Designing a nanobody against Cas2

The target is CRISPR-associated endoribonuclease Cas2: MFVLVTYDVNITSPLGQNRLRQVAKTCLNYGKRVQNSVFECVLTEAQFVLLKDKLSEIISQSDDSICFYKLGNNWKRHVERIGKDTSVDVTDVLIL

The starting nanobody, numbered sequentially along its chain, is: EVQLVESGGGLVQAGGSLRLSCVASGITISKHLIAWYRQPPGNERDWVATILNNLLFYADSVKGRFTVSRDNAKNTLYLQMNSLEPEDTATYYCWDFNTEIWGQGTLVTVSS

A model of the two together, with the target as the first chain:
């Protein structure tokens, strides 16, 4: 499956910079970095579950958010979110 | 209300070119993640191309032949399709990831 991962994090602090570095390292196991906080990943469904779990442990659930955009076919859910705004409608503006 | 309206489909010979348009209303297209999908006859919808700000992403099957672009003043997404092949025959759809809305589709038929 092909997944675009976007990470919304405040990098003005060392803690945010460190979390971004860890998110990047994790995503690079499955793909490539296309912008500072944007990654494209090619992975299996099992690897996607593991990726979501690992990224959930890295990010600040209160300050950060990740969106997973499932590019490709037959996804009942094209968008999945973790972290801040997980209860909010997907009409939000993308932040890079 | 959010709407995506595709146009520009038609019959074209193999090796030809066609430009599709997707006009958005109810959203600002530059603030959303928008994609082109296509549904070949008797098949499921396949991802074609996505634009995110200035980043462009393509399915391997269309790389080098198709170009996605955006005109923010017209709130319109474009798909320029070159070197068309019979395998490109499909109904082409816009998809907004943020609102989860499909357009109605526009049919492209590539004859050999």
């Amino acid at each position: 499956m092909f997944v675009l991962v976007t990470y919304d994090v405040n990098i003005t602090s060392p803690l945010g910079q460190n979390r971004l570095r860890q998110v990047a390292k994790t995503c690079l196991n499955y793909g490539k970095r296309v912008q500072n906080s944007v990654f494209e990943c090619v992975l299996t469904e099992a690897q996607f579950v593991l990726l979501k779990d690992k990224l959930s442990e890295i990010i600040s659930q209160s300050d950060d958010s990740i969106c997973f955009y499932k590019l490709g076919n037959n996804w009942k859910r094209h968008v999945e979110r973790i972290g801040k705004d997980t209860s909010v409608d997907v009409t939000d503006v993308l932040i890079l | 209300e959010v709407q995506l309206v595709e146009s520009g489909g038609g019959l074209v010979q193999a090796g030809g070119s066609l430009r599709l348009s997707c006009v958005a209303s109810g959203i600002t297209i530059s603030k959303h993640l928008i994609a082109w999908y296509r549904q070949p006859p008797g098949n499921e919808r396949d991802w074609v191309a996505t634009i995110l700000n200035n980043l462009l992403f393509y399915a391997d099957s269309v790389k080098g032949r198709f170009t996605v672009s955006r005109d923010n003043a017209k709130n319109t997404l474009y798909l320029q399709m070159n070197s068309l092949e019979p395998e490109d025959t499909a109904t082409y759809y816009c998809w907004d990831f943020n609102t989860e809305i499909w357009g109605q589709g526009t049919l492209v038929t590539v004859s050999s």

All structures and binding outcomes here come from computation, and none has been measured.

1. What would you expect F97I/E100D to do to binding? It is predicted to weaken it, so the starting design remains the parent. In the binder's CDR3, Phe97 rests against target Tyr69, Leu71, His78 and Val79, while Glu100 only grazes Val79. The variant cannot be placed reliably, perhaps because isoleucine covers that patch less well than a flat ring, though both substitutions could contribute.

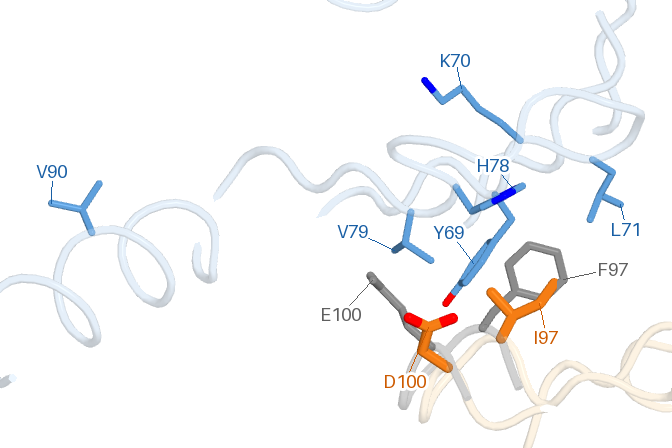
F97I/E100D near target Tyr69, Leu71, His78 and Val79, with old side chains gray, new ones orange and target residues blue. Here and below, any dashes link polar atoms that lie close in one sampled model; a bond that most other predictions lack is treated as absent in the text.

2. Should H32Y/F97H be considered a gain-of-binding variant? No, it is predicted to lose binding and is dropped. The binder's His32, in CDR1, only brushes target Thr91, so Phe97 has more to lose. No dependable pose emerges; histidine keeps a ring at 97 but may be too small and polar.

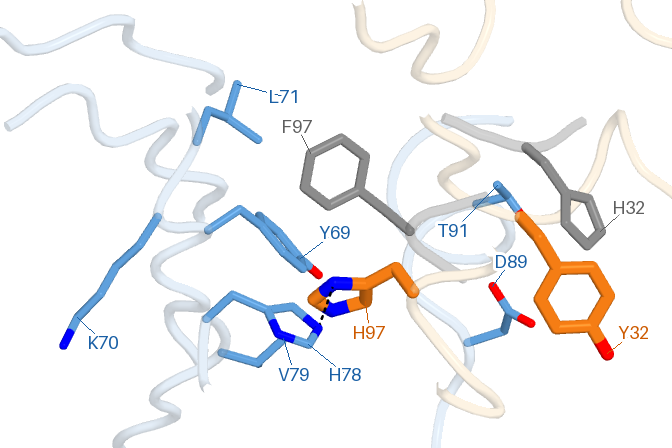
H32Y/F97H with target Tyr69, Leu71, His78, Val79 and Thr91.

3. Relative to the parent, is F97Y/T99Y a tighter or a looser binder? Tighter, by prediction, and it becomes the parent. Binder Tyr97 keeps the contacts of Phe97, while Tyr99 makes no lasting contact where threonine grazed target Val90 and Thr91. Elsewhere, binder Thr50 reaches target Leu71, Phe57 trades target Val34 for Phe2 and Leu71, and binder Asp46 loses its hydrogen bond to target Asn73. A slightly different seating may explain the gain, which neither substitution can claim alone.

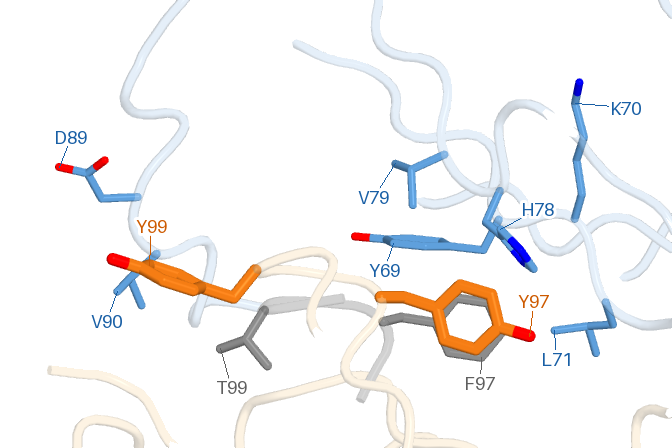
F97Y/T99Y with target Tyr69, Leu71, His78, Val79 and Val90.

4. Does Y97D/Y99I favor binding or disfavor it? The prediction strongly disfavors it, and the parent stays. The variant finds no trustworthy pose. Binder Tyr99 has no stable contact to give up, so the likelier cause is the short, charged Asp97 facing the largely nonpolar patch around target Tyr69 and Leu71.

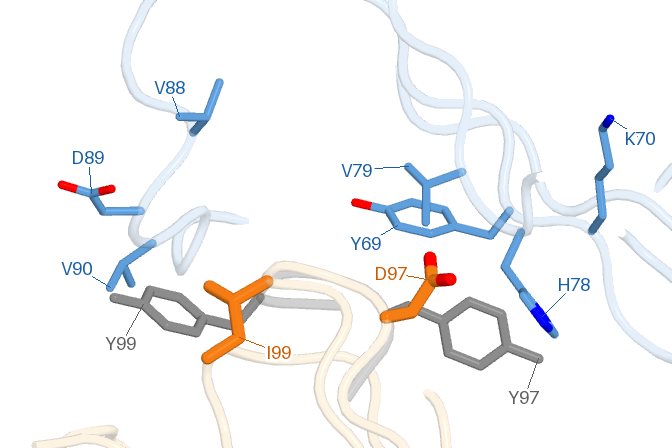
Y97D/Y99I laid onto the parent's pose, with target Tyr69, His78, Val79 and Val88.

5. Does L52K/E100I make the association less stable? Yes, far less stable in the model, and it is discarded. In the parent, CDR2's Leu52 leans on target Leu94, and binder Glu100 forms a salt bridge with target Arg81. The pair puts a charge at a greasy contact and removes a matched charge; either could explain why the pose becomes uncertain.

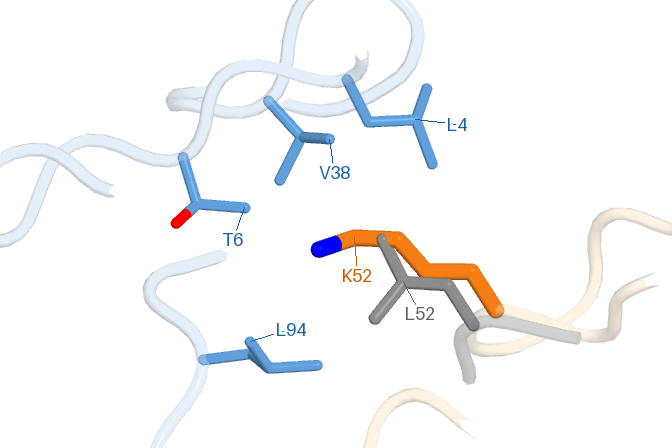
L52K laid onto the parent's pose, with target Leu4, Thr6, Val38 and Leu94.

6. How would you expect Y97I/Y99T to affect binding? It is predicted to weaken it greatly, so the parent is kept. Restoring Thr99 makes this the starting design with only F97I. The start has a defined pose and this variant does not, suggesting that the patch around target Tyr69 and His78 needs a broad ring more than hydrophobicity alone.

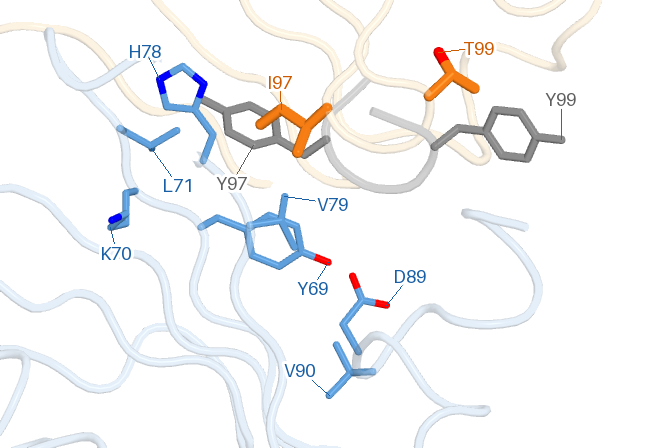
Y97I/Y99T with target Tyr69, Leu71, His78 and Val79.

7. Is L33V a gain-of-binding variant? Yes, the predicted gain is large, and this is the new parent. In CDR1, valine touches target Tyr69 just as leucine does. Around it, binder Leu52 gains target Val38 and Tyr69, and binder Tyr97 leaves Val79 but hydrogen-bonds to the backbone of target Lys70. The shorter side chain plausibly lets the neighboring loops settle closer.

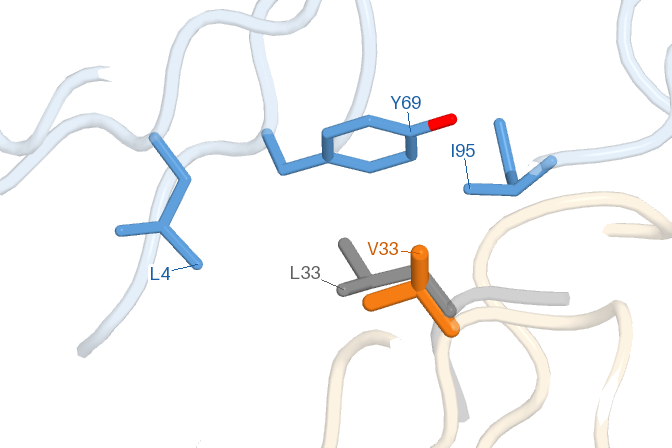
L33V with target Leu4, Tyr69 and Ile95.

8. Would K31Q/L55F bind more tightly or more loosely than the parent? Much more loosely, the model says, and it is set aside. Binder position 31 has no persistent contact either way, and Phe55 in CDR2 meets target Val34 and Gln35 as leucine does. Target Val79 merely passes from binder Glu100 to Tyr97. These contacts do not explain so large a loss.

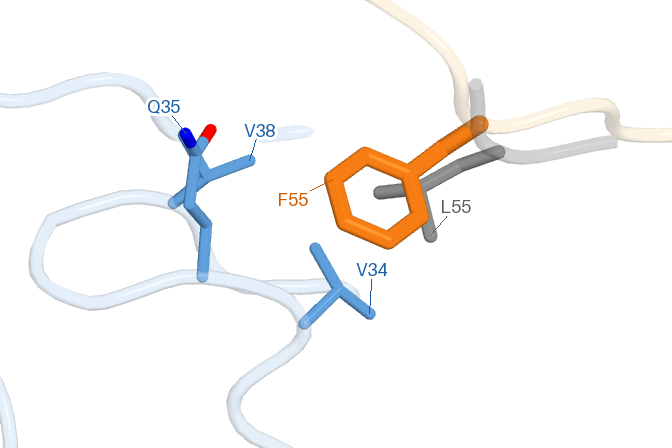
L55F with target Val34, Gln35 and Val38.

9. Is binding favored or disfavored by Y99W? Neither, it seems: predicted binding is about the same, and Tyr99 stays. In this parent, binder Tyr99 touches target Thr91, whereas tryptophan finds no regular partner. That contact apparently contributes little.

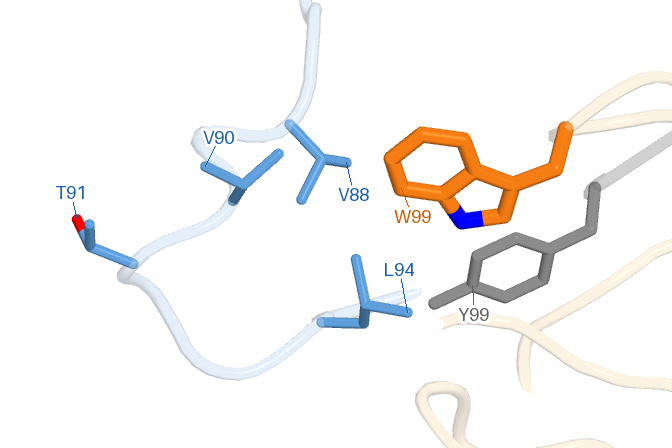
Y99W with target Val88, Val90, Thr91 and Leu94.

10. Does N53R/L55V destabilize the complex? Yes, the modeled association is less stable, and the parent holds. Binder Asn53 hydrogen-bonds to target Gln35, but the long arginine only skims Gln35, Ser37 and Val38. Binder Val55 keeps Gln35 and loses Val34, and Val79 again passes from Glu100 to Tyr97. Both substitutions loosen CDR2's contacts, so either may be responsible.

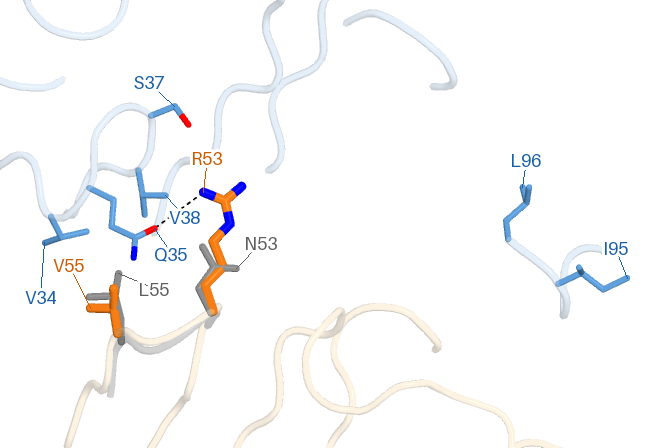
N53R/L55V with target Val34, Gln35, Ser37 and Val38.

11. What, if anything, should G26N/F57Y do to binding strength? It is expected to strengthen it, and both substitutions carry forward. CDR1 position 26 has no sustained contact before or after. In CDR2, Tyr57 retains phenylalanine's packing on target Phe2, Leu4 and Leu71 and adds contact and a hydrogen bond with target Glu40. A hydroxyl suits an acid at the rim of a hydrophobic patch, making it the likelier contributor, although it is not tested alone.

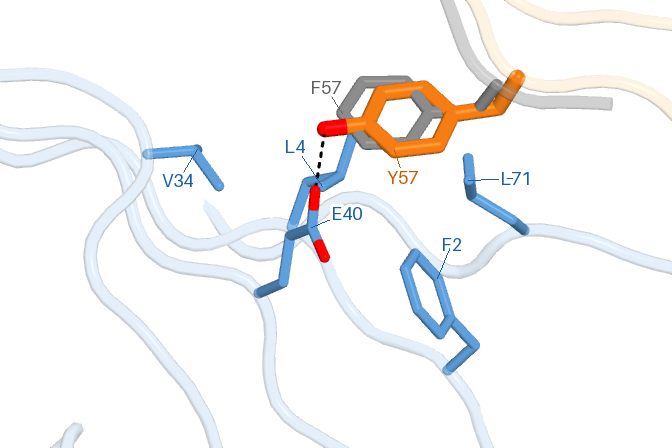
F57Y with target Phe2, Leu4, Glu40 and Leu71.

12. Does L55I/Y97G count as a gain-of-binding variant? No, it suffers a large predicted loss and is not kept. Glycine removes the binder side chain that lies against target Tyr69 and His78, while isoleucine reshapes the one beside Val34 and Gln35. No convincing pose remains, probably owing more to the missing ring.

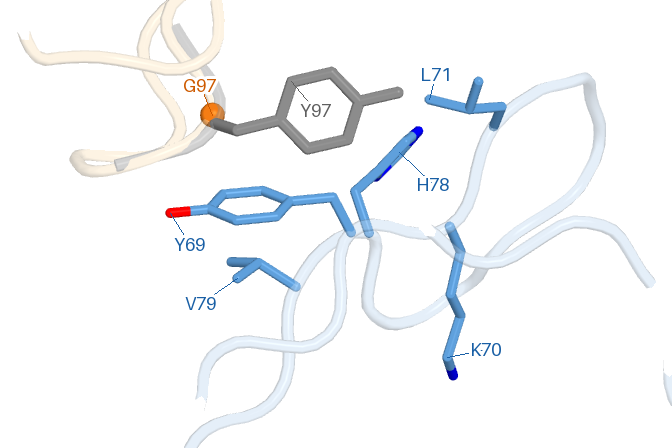
Y97G laid onto the parent's pose, with target Tyr69, Lys70, Leu71 and His78.

13. Compared with the parent, is L55K/Y97F tighter or looser? Far looser, as computed, so the parent is unchanged. Binder Lys55 brings a charge beside target Val34, and Phe97 lacks the hydroxyl that presumably bonds to the Lys70 backbone. With no reliable pose, this design alone cannot separate the two effects.

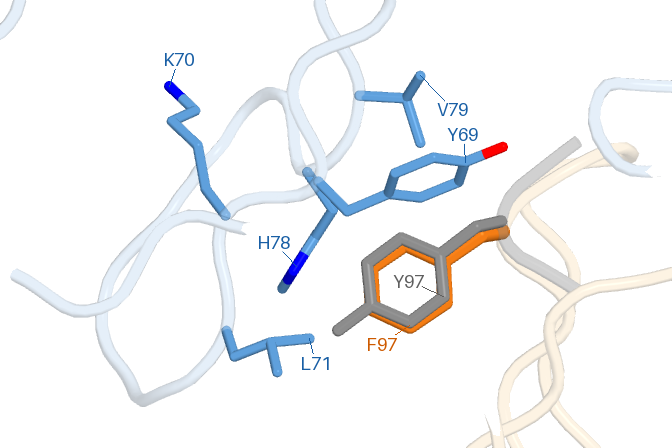
Y97F with target Tyr69, Lys70, Leu71 and His78.

14. Does I34M/Y97F help binding or hinder it? Neither, by prediction, and the parent stays. Binder position 34 has no consistent target contact as either residue. Phe97 loses the Lys70 hydrogen bond but keeps target Tyr69 and His78 and adds Leu71, while binder Leu52 slips off target Thr6 and Tyr69. Unless Met34 compensates, the ring matters more than its hydroxyl, which points to Lys55 as the problem in design 13.

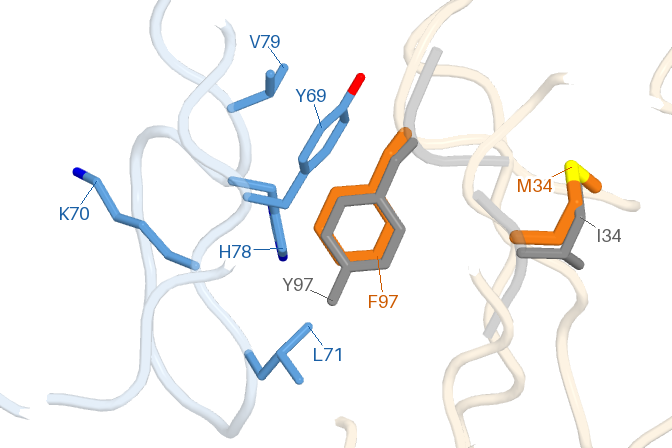
I34M/Y97F with target Tyr69, Lys70, Leu71 and His78.

15. Does N53D make the association less stable? No, predicted stability is about the same, and Asn53 is retained. Binder Asp53 keeps the hydrogen bond to target Gln35, although packing there is lost and binder Leu52 again leaves Thr6 and Tyr69. A short hydrogen-bonding side chain seems sufficient, charged or not.

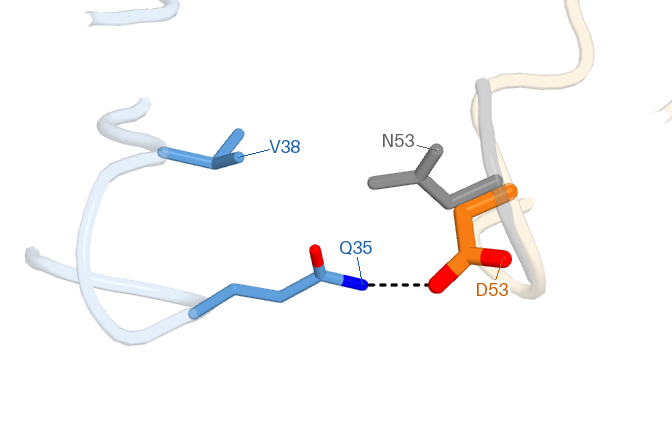
N53D with target Gln35 and Val38.

16. What effect would you expect L52W/Y99L to have on binding? A marked weakening is predicted, and it is dropped. Binder Leu52 nestles among target Leu4, Thr6, Val38 and Tyr69. Tryptophan trades Tyr69 for Gln35, while binder Asn53 loses its hydrogen bond to Gln35 and Leu55 its packing there, suggesting that the bulky ring crowds its neighbors out. Binder Leu99 only grazes target Val90 where tyrosine sits on Val88, and may also contribute.

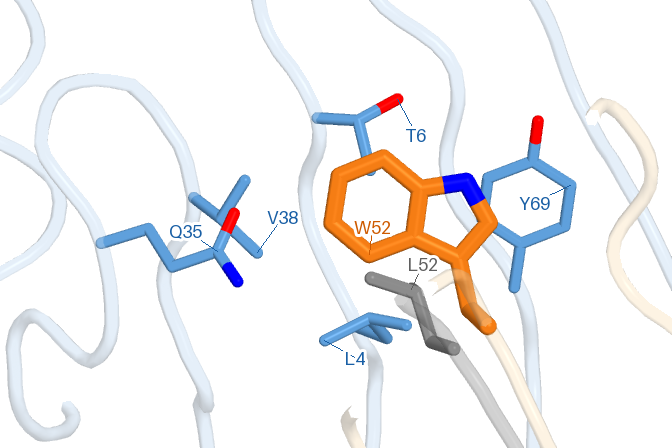
L52W/Y99L with target Leu4, Thr6, Gln35, Val38 and Tyr69.

The best design overall is design 11, which carries G26N/L33V/F57Y/F97Y/T99Y and is predicted to bind far better than the start, with a confidently modeled interface: EVQLVESGGGLVQAGGSLRLSCVASNITISKHVIAWYRQPPGNERDWVATILNNLLYYADSVKGRFTVSRDNAKNTLYLQMNSLEPEDTATYYCWDYNYEIWGQGTLVTVSS

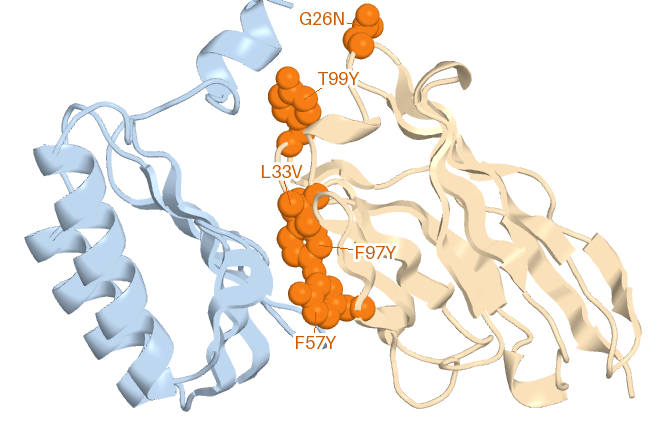
The final complex, with the target pale blue, the binder pale orange and side chains that differ from the start as orange spheres.

The predictions favor a binder that covers the target's strand surface around Leu4, Tyr69 and Leu71 with well-fitted nonpolar side chains and meets its edges with polar ones. Binder position 97 needs tyrosine or phenylalanine against target Tyr69 and His78. Position 33 does better with valine than leucine, the clearest single gain. In CDR2, the favored set is leucine at 52 and 55, asparagine or aspartate at 53 for target Gln35, and tyrosine at 57 for target Glu40. Binder Glu100 pairs with target Arg81, and position 99 accepts tyrosine or tryptophan. Binder Tyr37, Trp47, Thr50, Trp95 and Asn98 also contact the target but are never varied.

The predictions argue against small, branched or charged residues at 97, and histidine there. They also caution against lysine or tryptophan at 52, arginine at 53, and replacing Leu55 or Glu100, though those substitutions are tested only in pairs.